# Antibody side chains at the surface of ribosomal protein uS10

The target is small ribosomal subunit protein uS10.

Target sequence: MANQRIRIRLKAFDHRLIDQSAREIVETAKRTGAHVKGPIPLPVKKEKFTILISPHVNKDARDQYEIRTHKRLMDIIDPTDKTVDALMKLDLAAGVDVQIKLY

Starting antibody Fv, numbered sequentially along each chain: VH: EVQLQESGPGLVKPGGSLSLSCAASGFPFSYHWMSWVRQTPERGLEWVAYITTSGETKYAPSTVKGRFTVSRDNAKNTLYLQMNSLTSEDTAVYYCAAQEILGSHYFQYWGQGTLVTVSS VL: DIQMTQSPASLSASVGDRVTITCRASENINNRLAWYQQKPGKSPKLLVYNANRLQEGVPSRFSGSGSGTDFSLTISSLQPEDFATYYCQHAYREPWTFGSGTKLEIK

Predicted starting complex, target first:
Amino acid sequence: MANQRIRIRLKAFDHRLIDQSAREIVETAKRTGAHVKGPIPLPVKKEKFTILISPHVNKDARDQYEIRTHKRLMDIIDPTDKTVDALMKLDLAAGVDVQIKLY
Amino acid sequence: EVQLQESGPGLVKPGGSLSLSCAASGFPFSYHWMSWVRQTPERGLEWVAYITTSGETKYAPSTVKGRFTVSRDNAKNTLYLQMNSLTSEDTAVYYCAAQEILGSHYFQYWGQGTLVTVSS
Amino acid sequence: DIQMTQSPASLSASVGDRVTITCRASENINNRLAWYQQKPGKSPKLLVYNANRLQEGVPSRFSGSGSGTDFSLTISSLQPEDFATYYCQHAYREPWTFGSGTKLEIK
Repeated sequence: MANQRIRIRLKAFDHRLIDQSAREIVETAKRTGAHVKGPIPLPVKKEKFTILISPHVNKDARDQYEIRTHKRLMDIIDPTDKTVDALMKLDLAAGVDVQIKLY
Repeated sequence: EVQLQESGPGLVKPGGSLSLSCAASGFPFSYHWMSWVRQTPERGLEWVAYITTSGETKYAPSTVKGRFTVSRDNAKNTLYLQMNSLTSEDTAVYYCAAQEILGSHYFQYWGQGTLVTVSS
Repeated sequence: DIQMTQSPASLSASVGDRVTITCRASENINNRLAWYQQKPGKSPKLLVYNANRLQEGVPSRFSGSGSGTDFSLTISSLQPEDFATYYCQHAYREPWTFGSGTKLEIK
């Protein structure tokens, strides 16, 4: 009678996609009788880089770009077989990366 | 430690039947979709079938429906494959495989495989 | 069914080399592609999922890239234990199919 927990980490560049995917997961889990903790936002990963715009025009002309990785964490508590099957059938957006651990 | 152990090798004549089993341990078997995947040198890796946690099944078109039946016993942590009307084209190494949980149909855990030989 | 075409069928390389193996899907599969490594007499081992995500425990010299129809697996500095056959597999829709494999041999 182990108390099972599915921990889900979401990552995406688009915060709208990650929040939509998080809602789909939460709604699916709740509909199948599981309890959900979260989703909670995790610190946004920011990566900055500089690109030389045109070396033959002005070598000091540069663009700075920032890539933001949004993260969400949630736990599904006491999932049923219907919970797992429903989650397996979800078609999450391709821009959302999902990592799962079963505790 | 995750472990998947297929039943021992089988030799069967064309038209015969064979049952395979796969014993699972080290992970919550009842929470994973389970698959059979087979391999030959000529055709490589072929997904054969899956069974969901609730017992729904799906079979690859290369596996003639009505010949193969996948089942599971979650209380025994065991996956089964019943193979009937076997032909020489069914000769292969058969793997038991566990799939990831959310929206992913990748084979995370594999057994060591068991050889099924169909010949006269 | 979605056809997965791997190239090359075999490849010889030396320890320390950078190698790239390709896989092409017959239709758009988004990022739903996995790479497996198989050594003789052993079962396949998942290396990469969702095109570019390393499975836990896989050395960082492995990397995957691509989306849509064209995918690649790169080993940045080949090690003796990397000589194996590599398979791609799509997970876009049933039936899930595998490439024919790329055998990586020591030169």

Every structure and binding effect described here is a computational prediction, not a measurement.

## The target helix and neighboring strands

The first mutant, heavy-chain T53→S + E100→Q + S104→G, gives a predicted gain and becomes the best design so far. In CDR-H2, serine gives up threonine's side-chain hydrogen bonds but still rests against target D81 and V84 and bonds to D85 through its backbone. The CDR-H3 swaps only graze target M88, though heavy-chain H105 now packs against it. Removing a negative charge near this hydrophobic residue may help, but no single swap can be credited.

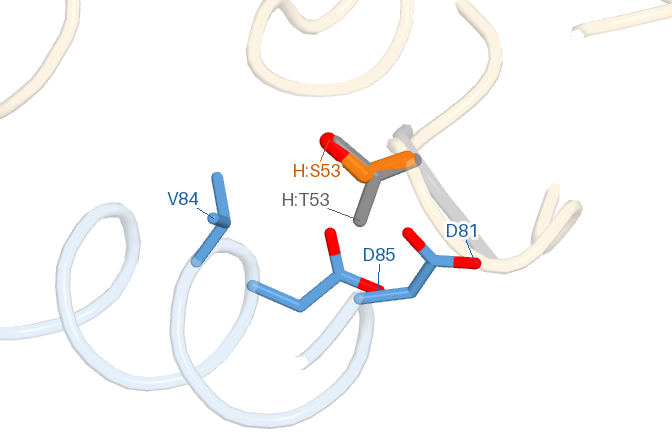
Heavy-chain T53→S beside target D81, V84 and D85, with the old side chain gray, the new one orange and target residues blue. Only one of the repeated predictions is pictured each time, with dashes for its possible hydrogen bonds; some don't hold up in repeat predictions, and the text doesn't count them.

With heavy-chain T52→L + E56→D + L102→G, predicted binding is greatly reduced. No reliable pose emerges, so only the former contacts offer clues. Heavy-chain T52 hydrogen-bonded to target D85, E56 formed a salt bridge with target K89, and the CDR-H3 leucine lay among target I8, L87, L92, V98 and I100. Glycine has no side chain to cover that hydrophobic patch, a likely part of the cost.

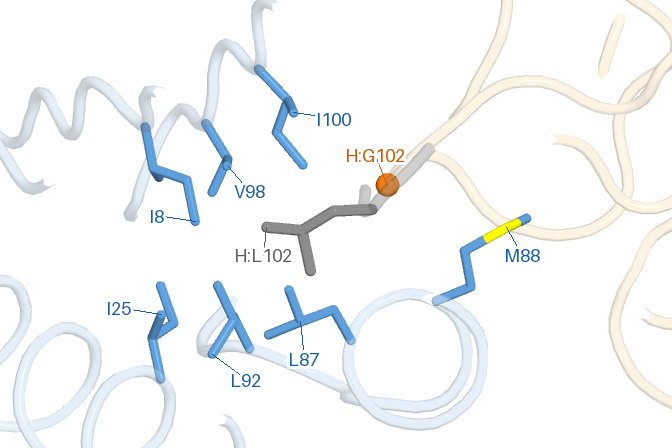
Heavy-chain L102→G with target I8, L87, L92, V98 and I100.

Heavy-chain H32→V + H105→W produces a predicted loss. Position 32 in CDR-H1 only brushes target L102 with either side chain. Tryptophan makes less contact with target M88 than histidine did, suggesting that the larger ring fits poorly. Heavy-chain Y31 also loses its packing on target P79, and new contacts elsewhere in CDR-H3 apparently do not compensate.

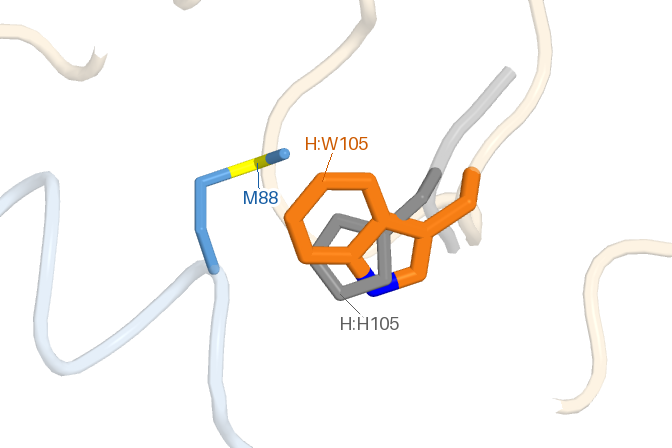
Heavy-chain H105→W beside target M88.

Predicted binding is improved by heavy-chain S30→F + I101→V, and both swaps are carried forward. Valine, one carbon smaller than isoleucine, shifts from target strand residues I100 and L102 to helix residues V84 and L87. Phenylalanine makes only glancing contact with target Q4 and P79. Meanwhile, heavy-chain Y31, T52 and L102 gain packing on target I6, D85 and L90, respectively, so the benefit may come from a closer overall fit.

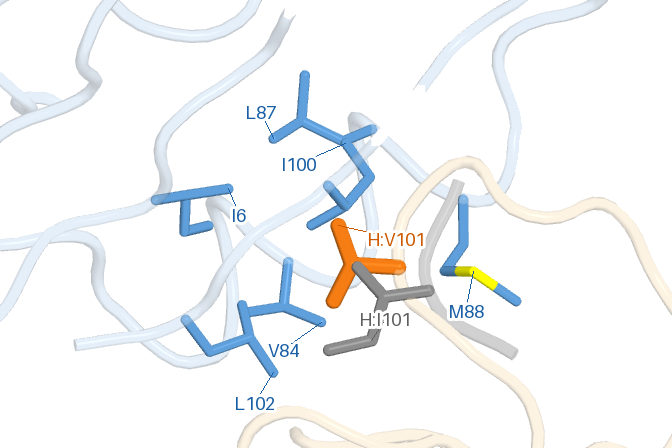
Heavy-chain I101→V among target V84, L87, I100 and L102.

Heavy-chain W33→Y + light-chain R53→S is predicted to destabilize the complex severely. The CDR-H1 tryptophan hydrogen-bonded to target D85 and lay across D85, M88 and K89. Tyrosine keeps some of this packing but loses the bond and the K89 contact. In CDR-L2, serine cannot replace arginine's salt bridge to target D97. Either change could be costly.

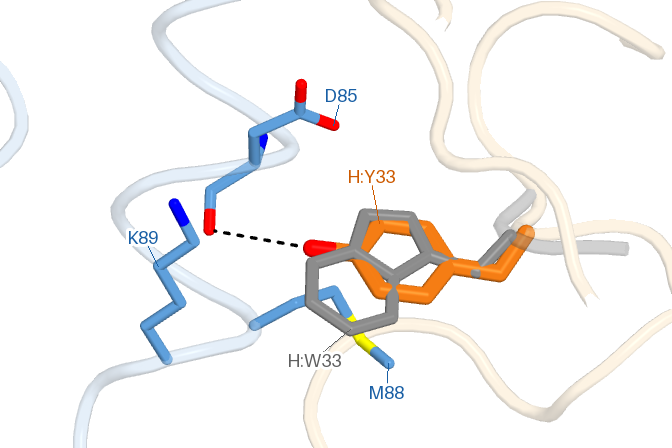
Heavy-chain W33→Y with target D85, M88 and K89.

A predicted loss follows heavy-chain S53→G + V101→L + light-chain N31→L. Glycine preserves the backbone bond to target D85 but gives up packing on D81 and V84. Leucine at heavy-chain 101 leaves the helix for target I100 and L102, where isoleucine once sat. The CDR-L1 position skims target A94 before and after, so the contacts point more toward the heavy-chain swaps.

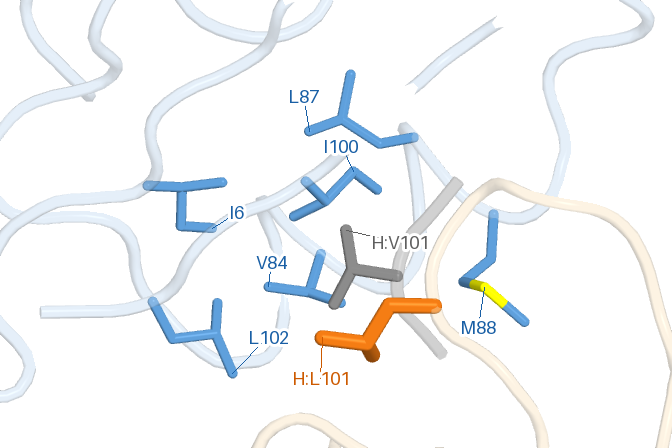
Heavy-chain V101→L among target V84, L87, I100 and L102.

## Around target D81 and D85

For heavy-chain F30→R + W33→Y, the predicted loss is large. Arginine turns a marginal contact into a salt bridge with target D81, but tyrosine again lacks tryptophan's hydrogen bond to D85 and its reach to K89. Both mutants containing this tyrosine fare very poorly, which suggests that the indole's breadth and its hydrogen-bond donor are hard to replace.

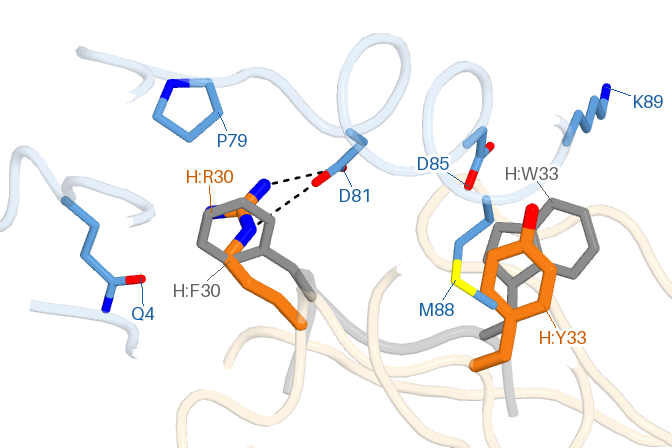
Heavy-chain W33→Y + F30→R with target D81, D85, M88 and K89.

Heavy-chain F30→N + G104→T reduces predicted binding. Old and new side chains alike make only faint contact, near target Q4 at position 30 and target M88 at position 104, so their own contacts do not explain the result. Elsewhere, heavy-chain T52, V101 and L102 lose packing on target D85, L87 and L90, respectively, perhaps through small loop movements.

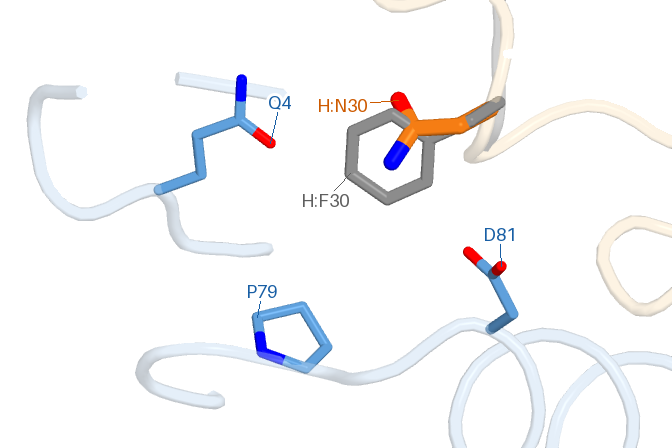
Heavy-chain F30→N near target Q4, P79 and D81.

The heavy-chain T52→G + S53→R mutant shows a steep predicted loss. Arginine adds a salt bridge to target D81 and a hydrogen bond to Q4, but position 53 no longer bonds to D85 through its backbone, and glycine loses threonine's hold on D85 altogether. CDR-H3 gains backbone bonds to target M88, while heavy-chain L102 leaves target I8. The new polar contacts seem a poor exchange for the original grip on the helix.

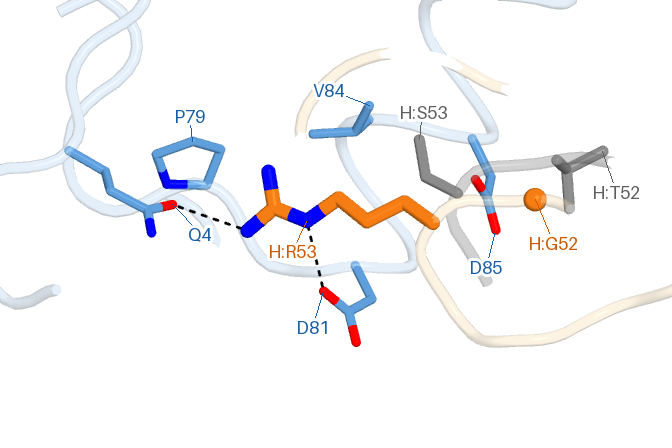
Heavy-chain S53→R + T52→G with target Q4, D81, V84 and D85.

Predicted binding falls sharply with heavy-chain S53→R + E56→Q + light-chain R32→N. The new arginine again reaches target D81 and Q4 and loses the backbone bond to D85, and even the unchanged heavy-chain T52 lets go of D85. The two neutral replacements lose their salt bridges, heavy-chain 56 to target K89 and light-chain 32 to target D91. The latter also loses a hydrogen bond to the target L92 backbone. These losses plausibly add up.

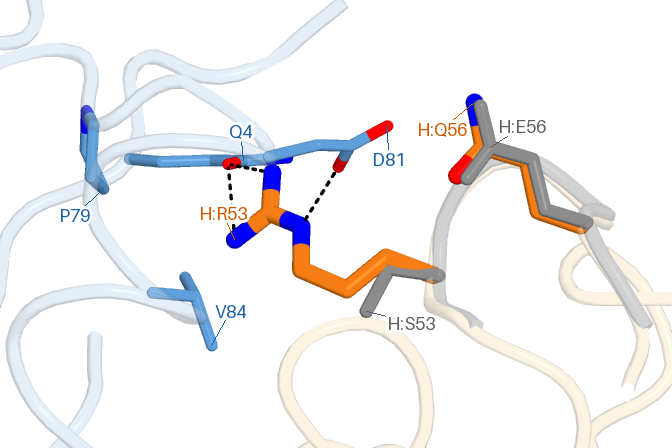
Heavy-chain S53→R + E56→Q, with the old binder laid onto the new pose and target Q4, D81 and V84 drawn.

## The hydrophobic patch and helix edge

Heavy-chain F30→V + T52→L + V101→I is predicted to destabilize the complex. Valine at 30 hardly reaches the target, and isoleucine returns to target I100 and L102. Leucine at 52 packs against target D85 but has no hydroxyl to bond with it. Because a pose survives here, the earlier collapse with T52→L probably owed something to the accompanying swaps.

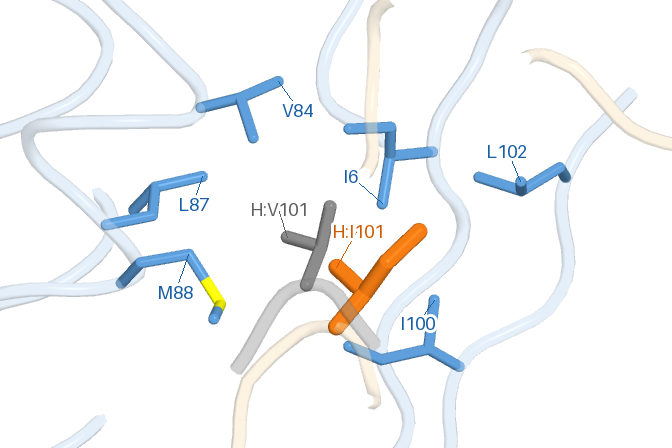
Heavy-chain V101→I among target V84, L87, I100 and L102.

A large predicted loss accompanies heavy-chain W33→L + L102→F. Leucine at 33 keeps only the contact with target M88, abandoning D85 and K89. Phenylalanine still occupies the patch formed by target I8, L87 and I100, exchanging L90 for V98. Given the tyrosine mutants, removal of tryptophan is the likelier cause, and the effect of phenylalanine remains unresolved.

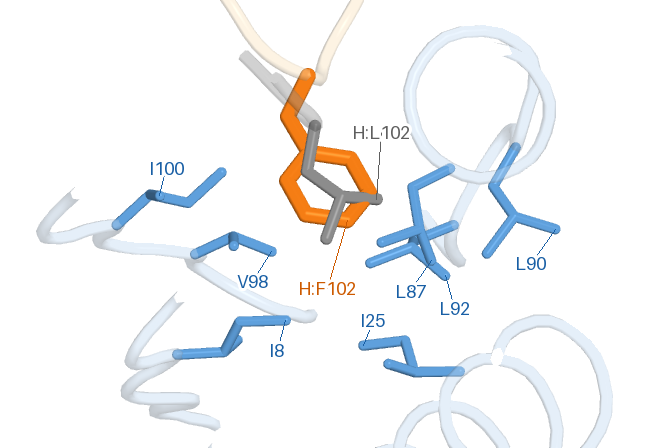
Heavy-chain L102→F among target I8, L87, L90, V98 and I100.

Under heavy-chain F30→L + S54→N + G104→Q, predicted binding is reduced. Leucine gains packing on target D81, while glutamine makes no lasting contact. Asparagine at 54 retains the backbone bond to target D85 but loses the side-chain bond. Serine's short hydroxyl group may be better placed to meet that carboxylate.

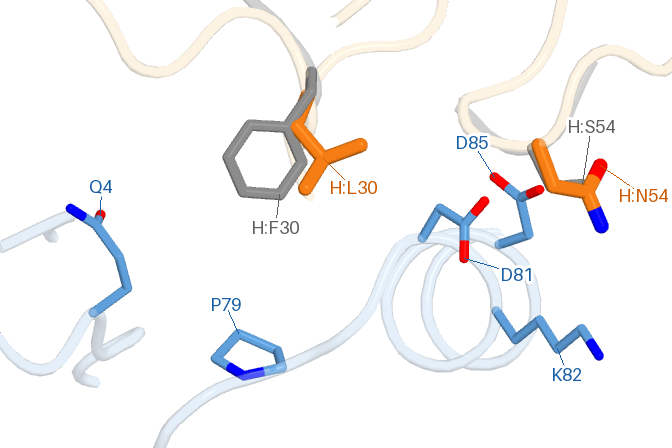
Heavy-chain S54→N + F30→L near target D81, K82 and D85.

Heavy-chain S54→K + light-chain N31→V yields a predicted loss. Lysine lies along target D81, K82 and D85 without forming a salt bridge, and valine gains packing on target A94. As with asparagine, the backbone bond to D85 remains and the side-chain bond disappears. Extra contact area appears not to replace that interaction.

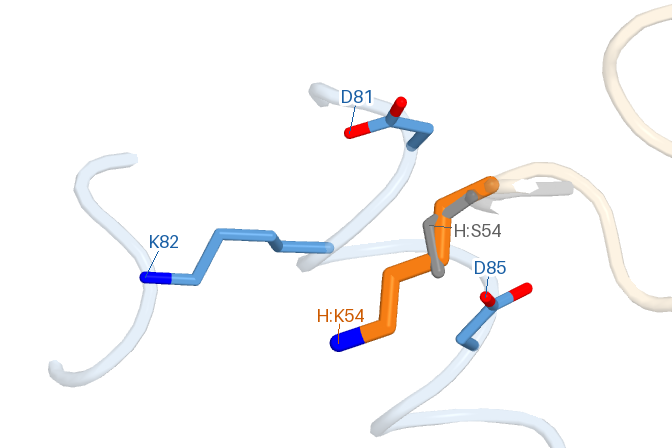
Heavy-chain S54→K with target D81, K82 and D85.

## The helix and the loop beyond it

Heavy-chain S53→G + Q100→N + light-chain R32→V is predicted to destabilize the complex greatly. The pose is too uncertain to assign new contacts. Glycine removes the side chain that met target D81 and V84, asparagine shortens a peripheral residue, and valine cannot reproduce arginine's bonds to target D91 and L92. An earlier S53→G mutant kept its pose, so losing the light-chain arginine is a reasonable suspect.

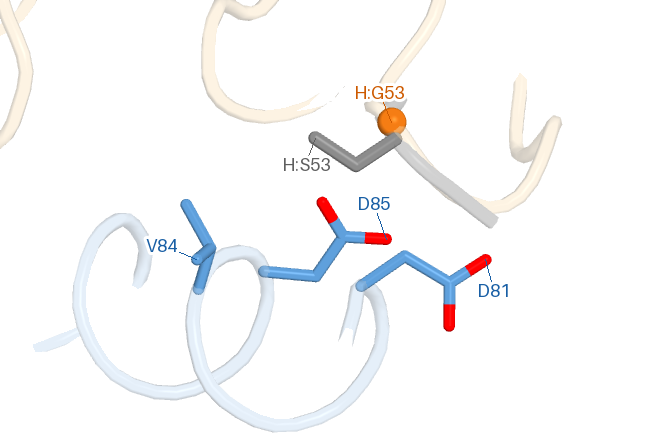
Heavy-chain S53→G beside target D81, V84 and D85.

With heavy-chain T52→S + G103→T, predicted binding is improved, making this the best design so far. Serine sheds threonine's packing on target D85 but keeps the hydrogen bond, which the leucine and glycine replacements could not form. Threonine at 103 packs against target V98, where glycine had no stable contact, and may thereby extend coverage of the strand. Heavy-chain V101 and L102 lose their contacts with target L87 and L90, respectively, so those pairings appear dispensable.

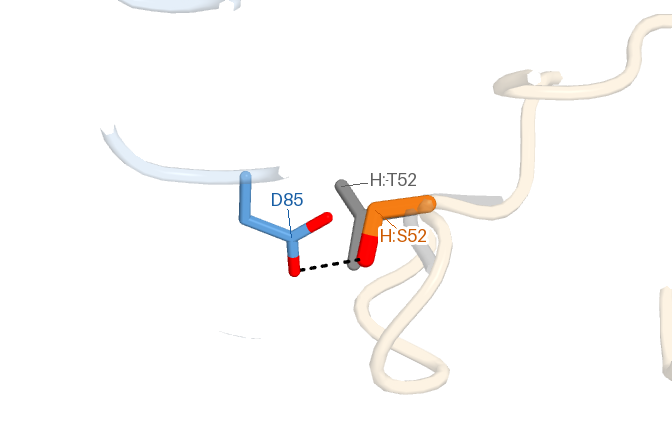
Heavy-chain T52→S beside target D85.

Heavy-chain S53→K + light-chain N31→F + R32→E brings a large predicted loss. No dependable pose is found, leaving the explanation tentative. Lysine, like arginine, may be too long for the place serine holds beside target D81 and V84. Phenylalanine adds bulk where asparagine met target A94, and glutamate would put a negative charge opposite target D91, replacing attraction with repulsion.

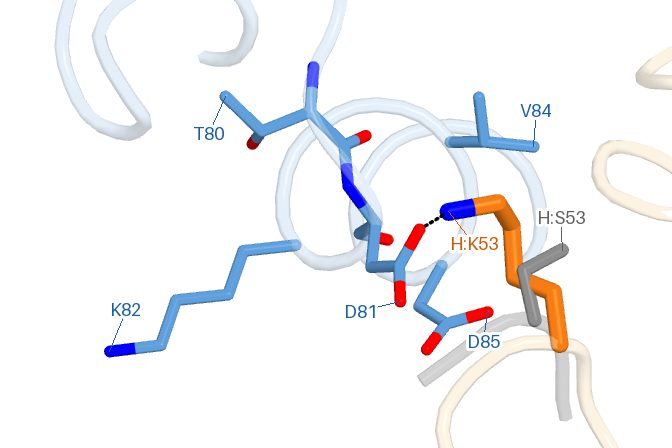
Heavy-chain S53→K with target D81, V84 and D85.

## The assembled interface

The best design overall carries heavy-chain S30→F + T52→S + T53→S + E100→Q + I101→V + G103→T + S104→G, with the light chain unchanged. Its modelled interface is confident, and its predicted binding is greatly improved over the start.

Final sequences: VH: EVQLQESGPGLVKPGGSLSLSCAASGFPFFYHWMSWVRQTPERGLEWVAYISSSGETKYAPSTVKGRFTVSRDNAKNTLYLQMNSLTSEDTAVYYCAAQQVLTGHYFQYWGQGTLVTVSS VL: DIQMTQSPASLSASVGDRVTITCRASENINNRLAWYQQKPGKSPKLLVYNANRLQEGVPSRFSGSGSGTDFSLTISSLQPEDFATYYCQHAYREPWTFGSGTKLEIK

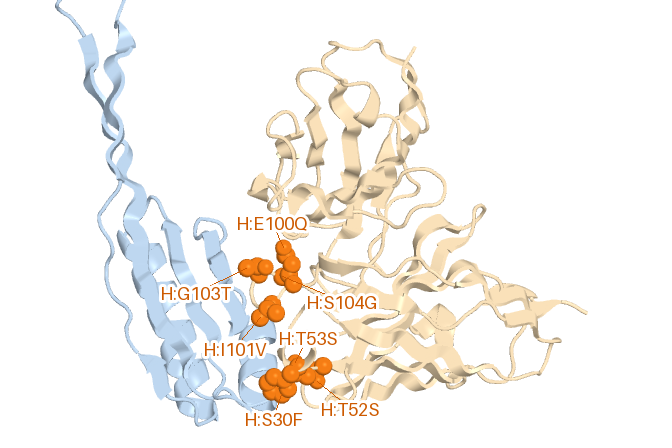
The whole final complex, with the target pale blue, the binder pale orange and side chains that differ from the start as orange spheres.

Because the swaps came in groups, the preferences at individual positions are inferences. On the target helix, the predictions favor surrounding D85 with hydrogen-bond donors: tryptophan at heavy-chain 33, which also covers target M88 and K89, and small hydroxyl side chains at heavy-chain 52 and 54. Serine suits heavy-chain 53, whose backbone joins this network, and histidine at heavy-chain 105 meets target M88.

On the neighboring strands, they favor hydrophobic cover. Heavy-chain L102 sits against target I8, V98 and I100 and the helix's L87, flanked by compact V101 and T103. Heavy-chain Y31 spans target I6, P79, V84 and L102, with heavy-chain F30 beside target T80 and D81. Around the edge, the favored charges are complementary: heavy-chain E56 faces target K89, and light-chain R32 and R53 face target D91 and D97.

The predictions argue against replacing heavy-chain W33, putting long basic side chains at heavy-chain 53 or 54, stripping the side chain from heavy-chain 102, or removing the light-chain arginines. Above all, they disfavor gaining a salt bridge to target D81 at the expense of the hydrogen bonds to D85.